# Binder edits against a Sinomonas NIPSNAP domain-containing protein

The target is a NIPSNAP domain-containing protein from Sinomonas.

Target sequence, possibly one domain of the protein: MYRLRAVCIVQYGKFREFAGLAKRISDVCEAKGWAKPRLLVPTAGANNEAVLEFEYPDLATLEAENRSQMTDPEFMGPYRESAAYIYPQTARTEIYEDAFDIA

Starting minibinder sequence: HRPSPGDDAADRERIERKAGELARIMLRNYLAEQIYFPPNDLGNLSDAKKAEIVRRLARAFRAALAARGHVSYERIERIIDEAIAEN

Modelled complex:
Amino acid sequence: MYRLRAVCIVQYGKFREFAGLAKRISDVCEAKGWAKPRLLVPTAGANNEAVLEFEYPDLATLEAENRSQMTDPEFMGPYRESAAYIYPQTARTEIYEDAFDIA
Amino acid sequence: HRPSPGDDAADRERIERKAGELARIMLRNYLAEQIYFPPNDLGNLSDAKKAEIVRRLARAFRAALAARGHVSYERIERIIDEAIAEN
């Protein structure tokens, strides 16, 4: 199981606007048959951090869907709009693999 | 789940494929993130420069996967930024 995490710091007071765009991204993913993200926020952690996490069965699926998303105007629209609600240069992408398989 | 004869060759092929996939994902998302914040010029990279960056990232990921390690985000940034600066 692979996970892509889009991590950013949301501007103070702009979480509702950011979350609305994350929901639009989720709705696009559902409509296109792509993995739907989860929006994670810290209960204890970095102030104003937000994580949009996508889960995939394998890395090839992650790569193919990521490539398709970055060329799709319906996905890229809300993606670009979210830049108005985060702090500059805080966006980063991280890839995780689950440490153990369940047999 | 037990290894079979030839697992070393299959492991190398799997590592090569994963390294290429990781390299492409990381460069694609890094460039998208940079386009958020003009006036950076990362959107003007040639296809040849992008391919070179992918090869460098894949080399780093290949070595890390073979050692059961990882490539830090800071190192990914450094590889990309150094390759861009060479022009």
């Amino acid at each position: 199981m692979y996970r892509l995490r889009a991590v950013c710091i949301v501007q103070y007071g702009k979480f509702r606007e950011f979350a609305g765009l994350a929901k639009r991204i989720s709705d696009v993913c559902e409509a296109k048959g792509w993995a739907k993200p989860r929006l994670l926020v810290p209960t204890a952690g970095a102030n104003n951090e937000a994580v949009l996490e996508f889960e995939y069965p394998d890395l090839a699926t992650l790569e193919a869907e990521n490539r398709s998303q970055m060329t799709d105007p319906e996905f890229m629209g809300p993606y670009r709009e979210s830049a108005a609600y985060i702090y500059p240069q805080t966006a980063r992408t991280e890839i995780y693999e689950d440490a153990f398989d369940i047999a | 789940h037990r290894p079979s004869p030839g697992d070393d060759a299959a492991d190398r092929e799997r590592i090569e494929r994963k390294a290429g996939e990781l390299a492409r994902i990381m460069l694609r998302n890094y460039l998208a993130e940079q386009i958020y914040f003009p006036p950076n010029d990362l959107g003007n990279l040639s296809d040849a420069k992008k391919a070179e960056i992918v090869r460098r990232l894949a080399r780093a990921f290949r070595a890390a996967l073979a050692a059961r390690g990882h490539v830090s985000y800071e190192r990914i940034e450094r590889i990309i930024d150094e390759a861009i600066a060479e022009n």

Every structure and every effect on binding described here comes from a model's predictions, and none has been measured.

## The first binder helix and the surface beneath it

Design 1 makes the binder edit P38→N, which is predicted to be beneficial. Position 38 ends the binder's first helix, where proline has no stable contact with the target. Asparagine rests against Q89 of the target and hydrogen bonds to its backbone, while neighbouring binder F37 gains contact with target Y79. The benefit may come from reaching Q89, or from freeing the helix end of proline's rigid ring. This design becomes the parent sequence, the one that later edits are made on and compared with until another improves on it.

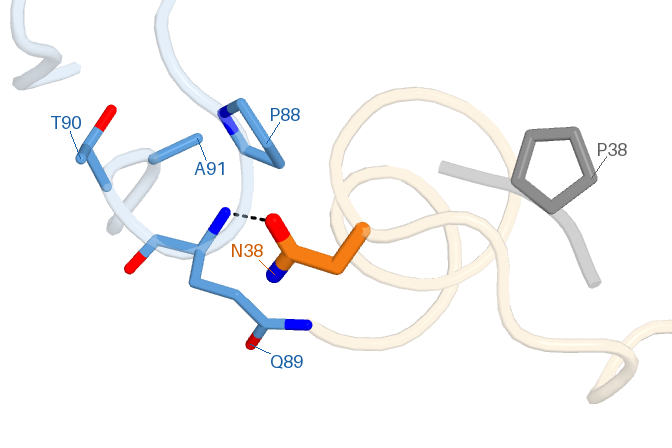
P38→N beside target P88, Q89, T90 and A91, with the old binder overlaid on the new pose, the old side chain in gray, the new one in orange and target residues in blue. Dashes in these pictures mark polar contacts in a single prediction; the description keeps to bonds found in a majority of the models.

In design 2, E21→M is predicted to be neutral. Earlier in the same helix, glutamate lies against target L59, A60 and E63, and methionine covers the same residues. Binder N38 also picks up a hydrogen bond to target Q89. Removing a negative charge beside the target's E63 looks attractive, but the result suggests that this charge costs little. The parent sequence keeps E21.

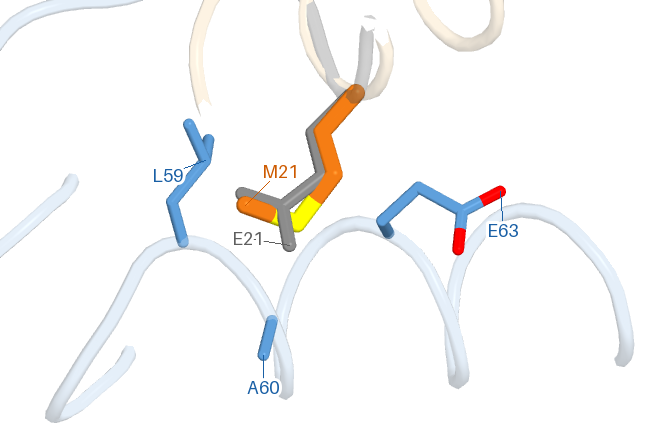
E21→M with target residues L59, A60 and E63.

Design 3 combines E33→I/N40→R and is more likely to bind, by the model. In the first helix, E33 touches target A91 and R92 and hydrogen bonds to target T93, including its backbone. Isoleucine gives up those bonds but stays against A91 and R92. Position 40, in the following loop, has no lasting contact as either residue. Elsewhere, binder F37 gains target P88, binder M26 loses target T93, and binder Y36 loses target Y79.

A nonpolar side chain at 33 may be cheaper to bury than a carboxylate, but the edits arrive together and neither can take the credit. Both enter the parent sequence.

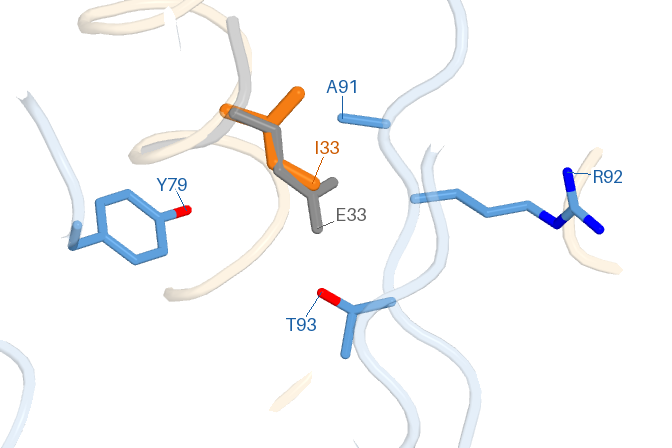
E33→I with target residues Y79, A91, R92 and T93.

F37→Y, in design 4, has a neutral predicted effect. Near the end of the first helix, phenylalanine sits in a largely nonpolar patch formed by target Y79, A83, I86, P88 and A91. Tyrosine keeps all of these and adds hydrogen bonds to target S82 and the backbone of target Y79. The new bonds may only repay the cost of taking the hydroxyl out of water. F37 stays.

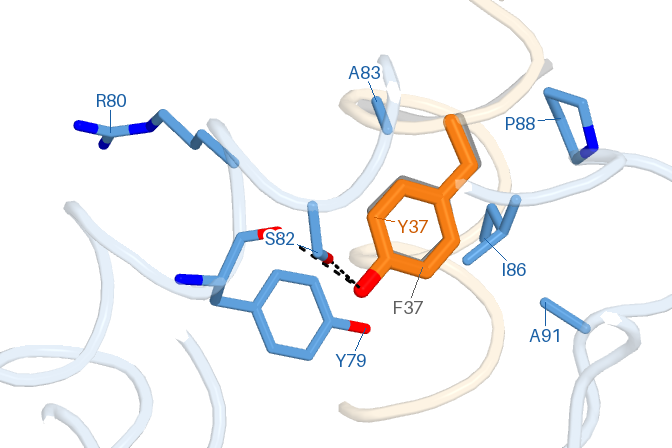
F37→Y among target residues Y79, S82, A83, I86, P88 and A91.

## Around target L59 and E63

Design 5 introduces L22→P, and the model predicts it to be deleterious. Leucine, in the first helix, fits against the hydrophobic target residues L59 and I95, which proline only grazes. One turn earlier, binder K18 loses its hydrogen bond to target Y2 and its contact with target L59. Proline is short and cannot donate a helical backbone hydrogen bond, so lost packing and a disturbed helix are both plausible causes. The edit is dropped.

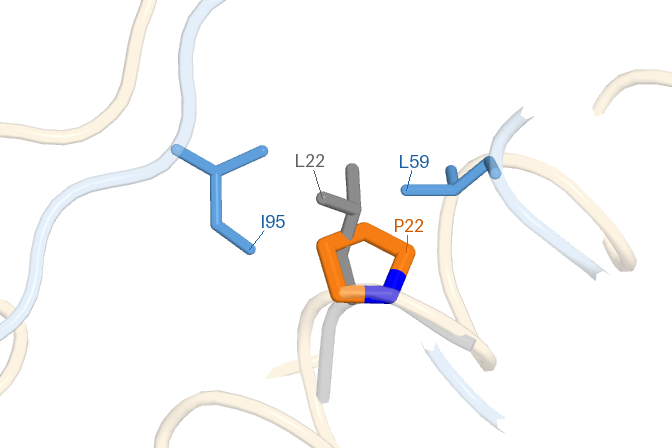
L22→P with target residues L59 and I95.

With E21→K, design 6 is predicted to be about as likely to bind as the parent sequence. Lysine lies along target L59, A60 and E63, just as glutamate does, but its neighbours rearrange. Binder K18 leaves target L59 for target Y2 and forms a salt bridge with target E97. Binder R28 loses its salt bridge to target E63 and its hydrogen bond to target N66. These shifts may cancel out, and the charge reversal is not kept.

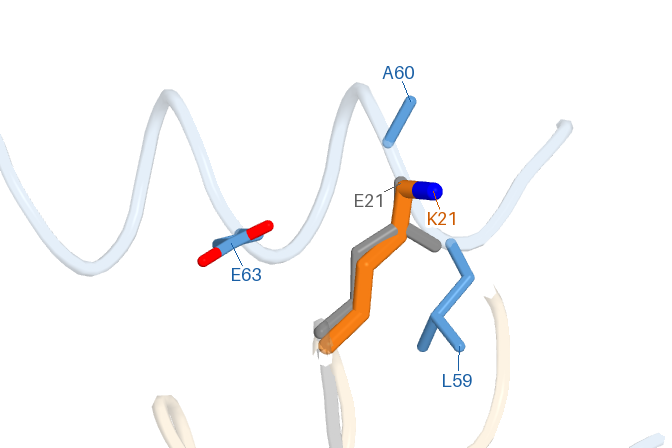
E21→K with target residues L59, A60 and E63.

Design 7 carries I25→W and is far less likely to bind, by the model. Isoleucine, in the middle of the first helix, nestles among target L59, L62, E63 and I95. With tryptophan the model cannot place the binder reliably, so there are no new contacts to interpret. A reasonable inference is that this site suits a compact hydrophobic side chain and lacks room for an indole ring. I25 is retained.

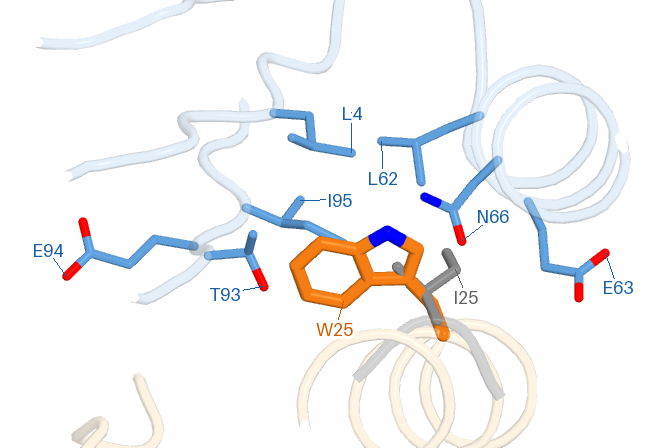
I25→W with nearby target residues including L62, E63, N66 and I95.

The pair E21→R/A58→K in design 8 is predicted to be strongly deleterious. Arginine keeps glutamate's contacts with target L59, A60 and E63 and adds a salt bridge to E63. Binder K18 and R28 shift as they do with lysine at 21, and binder M26 regains target T93. Position 58, in the second helix, stays clear of the target before and after.

These contacts do not explain so large a drop, since similar shifts are neutral in design 6. Lysine at 58 might disturb the binder's own fold, but this design cannot separate the edits. Neither is carried forward.

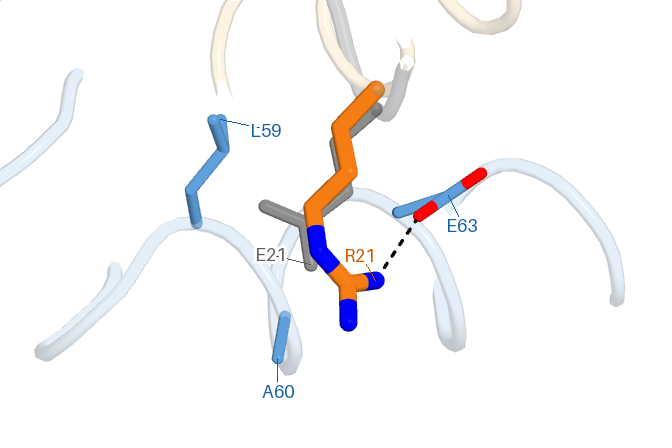
E21→R with target residues L59, A60 and E63.

## The target surface from Y79 to Q89

For design 9, the edits are F37→L/N38→R, and the prediction is beneficial. Leucine keeps target Y79 and A83 but no longer reaches target I86, P88 or A91. Arginine trades asparagine's hydrogen bond to the backbone of target Q89 for packing along target P88 and Q89. The long side chain at 38 thus covers some of the surface that the smaller one at 37 vacates. This may be a more comfortable fit for the helix end, though the separate contributions are unknown. Both edits join the parent sequence.

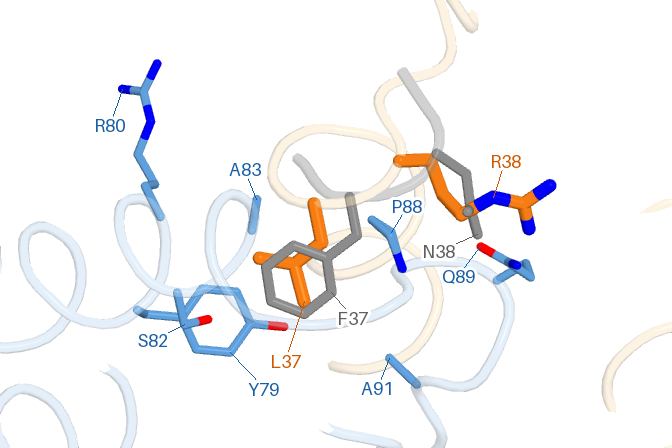
F37→L/N38→R with target residues including Y79, A83, P88 and Q89.

Design 10 tests L37→H and comes out less likely to bind, by the model. Histidine keeps leucine's contacts with target Y79 and A83, adds target I86, and hydrogen bonds to target S82 and the Y79 backbone. Binder Y36 also regains Y79. The added contacts do not account for the decline, which may reflect the cost of burying a polar ring in a nonpolar patch. Tyrosine forms the same hydrogen bonds in design 4 without a predicted gain, perhaps breaking even because its ring is more hydrophobic. L37 remains.

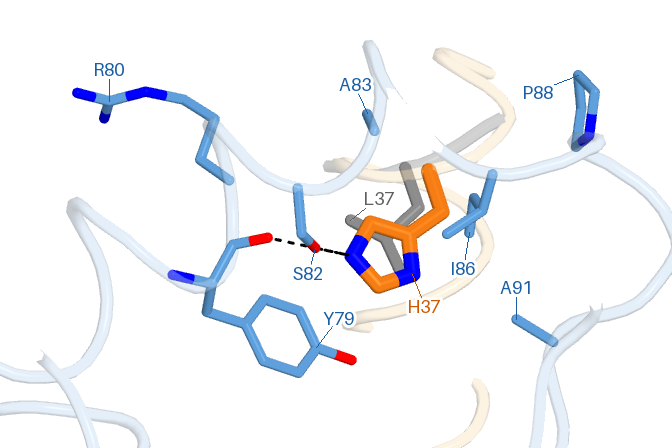
L37→H with target residues including Y79, S82, A83 and I86.

## Along the target helix that carries E63 and N66

R24→Q/R28→Y, in design 11, is predicted to be deleterious. These arginines sit a turn apart on the first helix, and each forms a salt bridge with target E63. R28 also hydrogen bonds to target N66 and lies across target N66, R67 and M70. Glutamine at 24 hardly reaches E63, and tyrosine at 28 keeps only R67.

Removing the positive charge near the target's R67 apparently does not make up for these losses. Because R28's polar bonds disappear without a predicted penalty in design 6, the cost may lie in losing its packing or in leaving E63 with neither arginine. The edits are not tested apart, and both arginines stay.

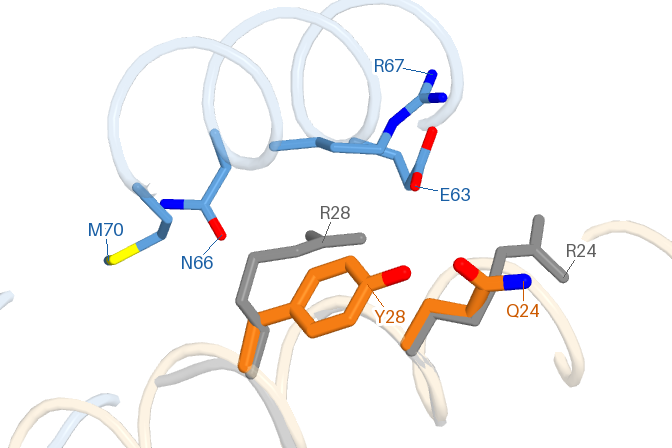
R24→Q/R28→Y with target residues E63, N66, R67 and M70.

Design 12, I25→R/Y36→K, is much less likely to bind, by the model. In the parent sequence, I25 fills its site among target L59, L62, E63 and I95, while Y36, further along the helix, leans on target M76 and R80. The edited binder has no dependable predicted placement. Arginine would push a long, charged group into a mostly hydrophobic site, and design 7 already suggests that position 25 is restrictive. Lysine at 36 could also contribute, by replacing an aromatic ring with a positive charge near the target's R80. Both edits are discarded.

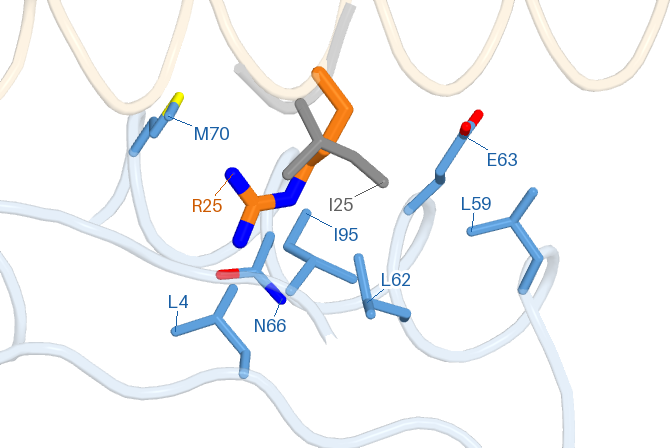
I25→R with nearby target residues including L59, L62, E63 and I95.

## The target strand at R92 to I95 and the helix beside it

In design 13, the conservative edit M26→L is predicted to be deleterious. Methionine reaches from the first helix to T93 and I95 on a target strand, and leucine touches the same residues. The contacts therefore offer no explanation. Methionine's flexible, unbranched chain may follow the strand surface more closely than leucine's forked one. The parent sequence keeps M26.

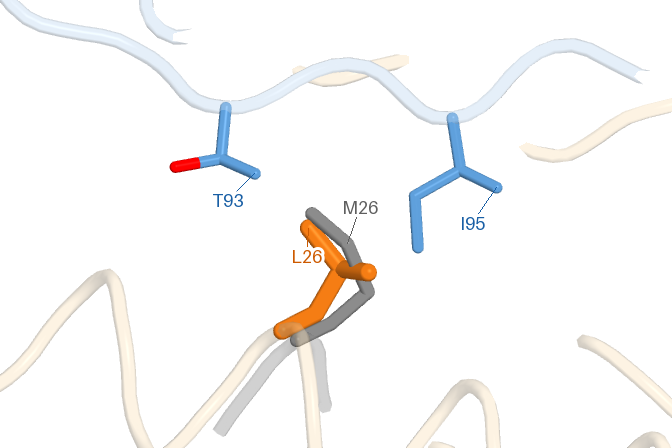
M26→L with target residues T93 and I95.

Design 14 places an aromatic ring in the first helix with E21→F, and the predicted effect is neutral. In the current parent sequence, glutamate touches target L59 and A60. Phenylalanine adds target E63, while binder I25 loses target L59. Position 21 behaves like a site on the rim of the interface, where extra hydrophobic bulk earns little. The edit is not adopted.

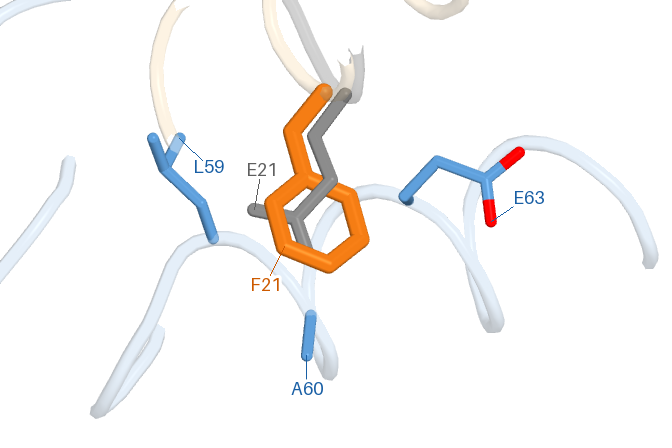
E21→F with target residues L59, A60 and E63.

I33→F makes design 15 less likely to bind, by the model. Phenylalanine keeps isoleucine's contacts with target A91 and R92 and extends to target Y79 and T93. Binder I25 again loses target L59, although that loss carries no predicted penalty in design 14. The contacts alone leave the decline unexplained, but the bulky ring may crowd the space between the binder helix and the target strand. I33 is kept.

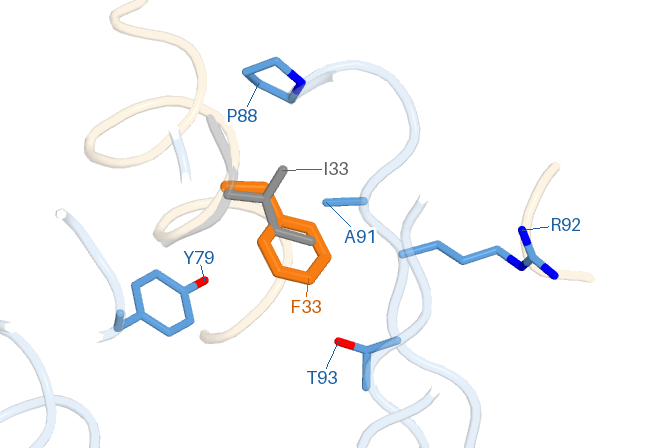
I33→F with target residues including Y79, A91, R92 and T93.

Design 16 makes E21→R on its own, which is predicted to be neutral. Arginine keeps target L59 and A60 and reaches target E63 with a salt bridge. Meanwhile, binder R28 loses its bonds to target E63 and N66, and binder K18 shifts its packing from target L59 to target Y2. The new salt bridge seems simply to replace an existing one. This points to A58→K, alone or in combination, as the source of the large drop in design 8, although the parent sequence has since changed at 37 and 38. E21 stays.

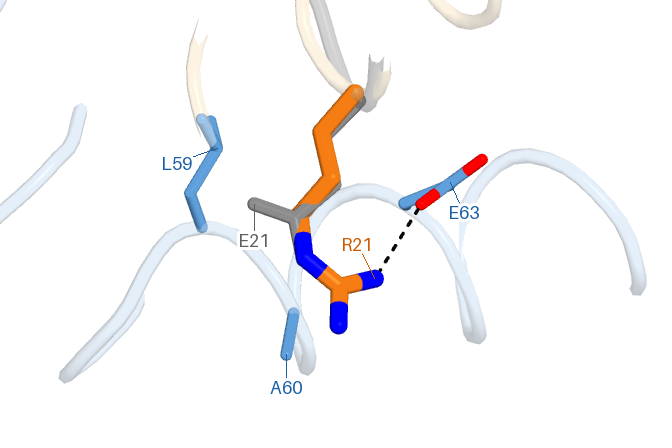
E21→R with target residues L59, A60 and E63.

## What this target asks of a binder

The best sequence overall is design 9, which differs from the start by E33→I/F37→L/P38→R/N40→R. By the model, it is far more likely to bind than the starting binder, and its interface is predicted with confidence.

Final binder sequence: HRPSPGDDAADRERIERKAGELARIMLRNYLAIQIYLRPRDLGNLSDAKKAEIVRRLARAFRAALAARGHVSYERIERIIDEAIAEN

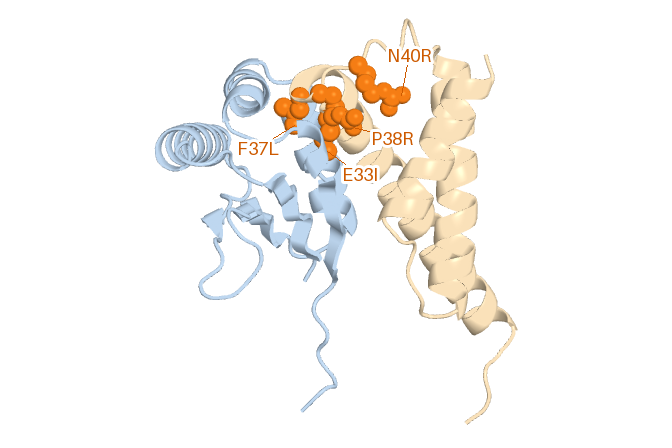
The whole final complex, with the target in pale blue, the binder in pale orange and the side chains that differ from the start as orange spheres.

The predictions favor one long binder helix with a closely fitted hydrophobic centre: leucine at 22, isoleucine at 25 and methionine at 26, together covering target L59, L62, T93 and I95. Beside these, they favor keeping the arginine pair at 24 and 28 facing target E63. Binder K18, N29, A32 and Y73 contact target Y2, N66, Y79 and R92 respectively, but no edit tests them. Binder Y36, against target M76 and R80, is never changed alone.

Toward the helix end, the predictions favor medium-sized aliphatic side chains at 33, against target A91 and R92, and at 37, against target Y79 and A83. They also favor a residue at 38 that reaches target Q89. The support for I33, L37, R38 and R40 over their predecessors comes from paired edits. Position 21 tolerates acidic, basic and hydrophobic side chains, with no predicted gain from any replacement tried.

The predictions disfavor proline at 22, tryptophan at 25, leucine at 26, phenylalanine at 33 and histidine at 37. Arginine at 25 and lysine at 36 or 58 are suspect, though each appears only in a pair. Added hydrogen bonds or salt bridges do not reliably help, and the model appears to favor side chains whose size and polarity match the surface they cover.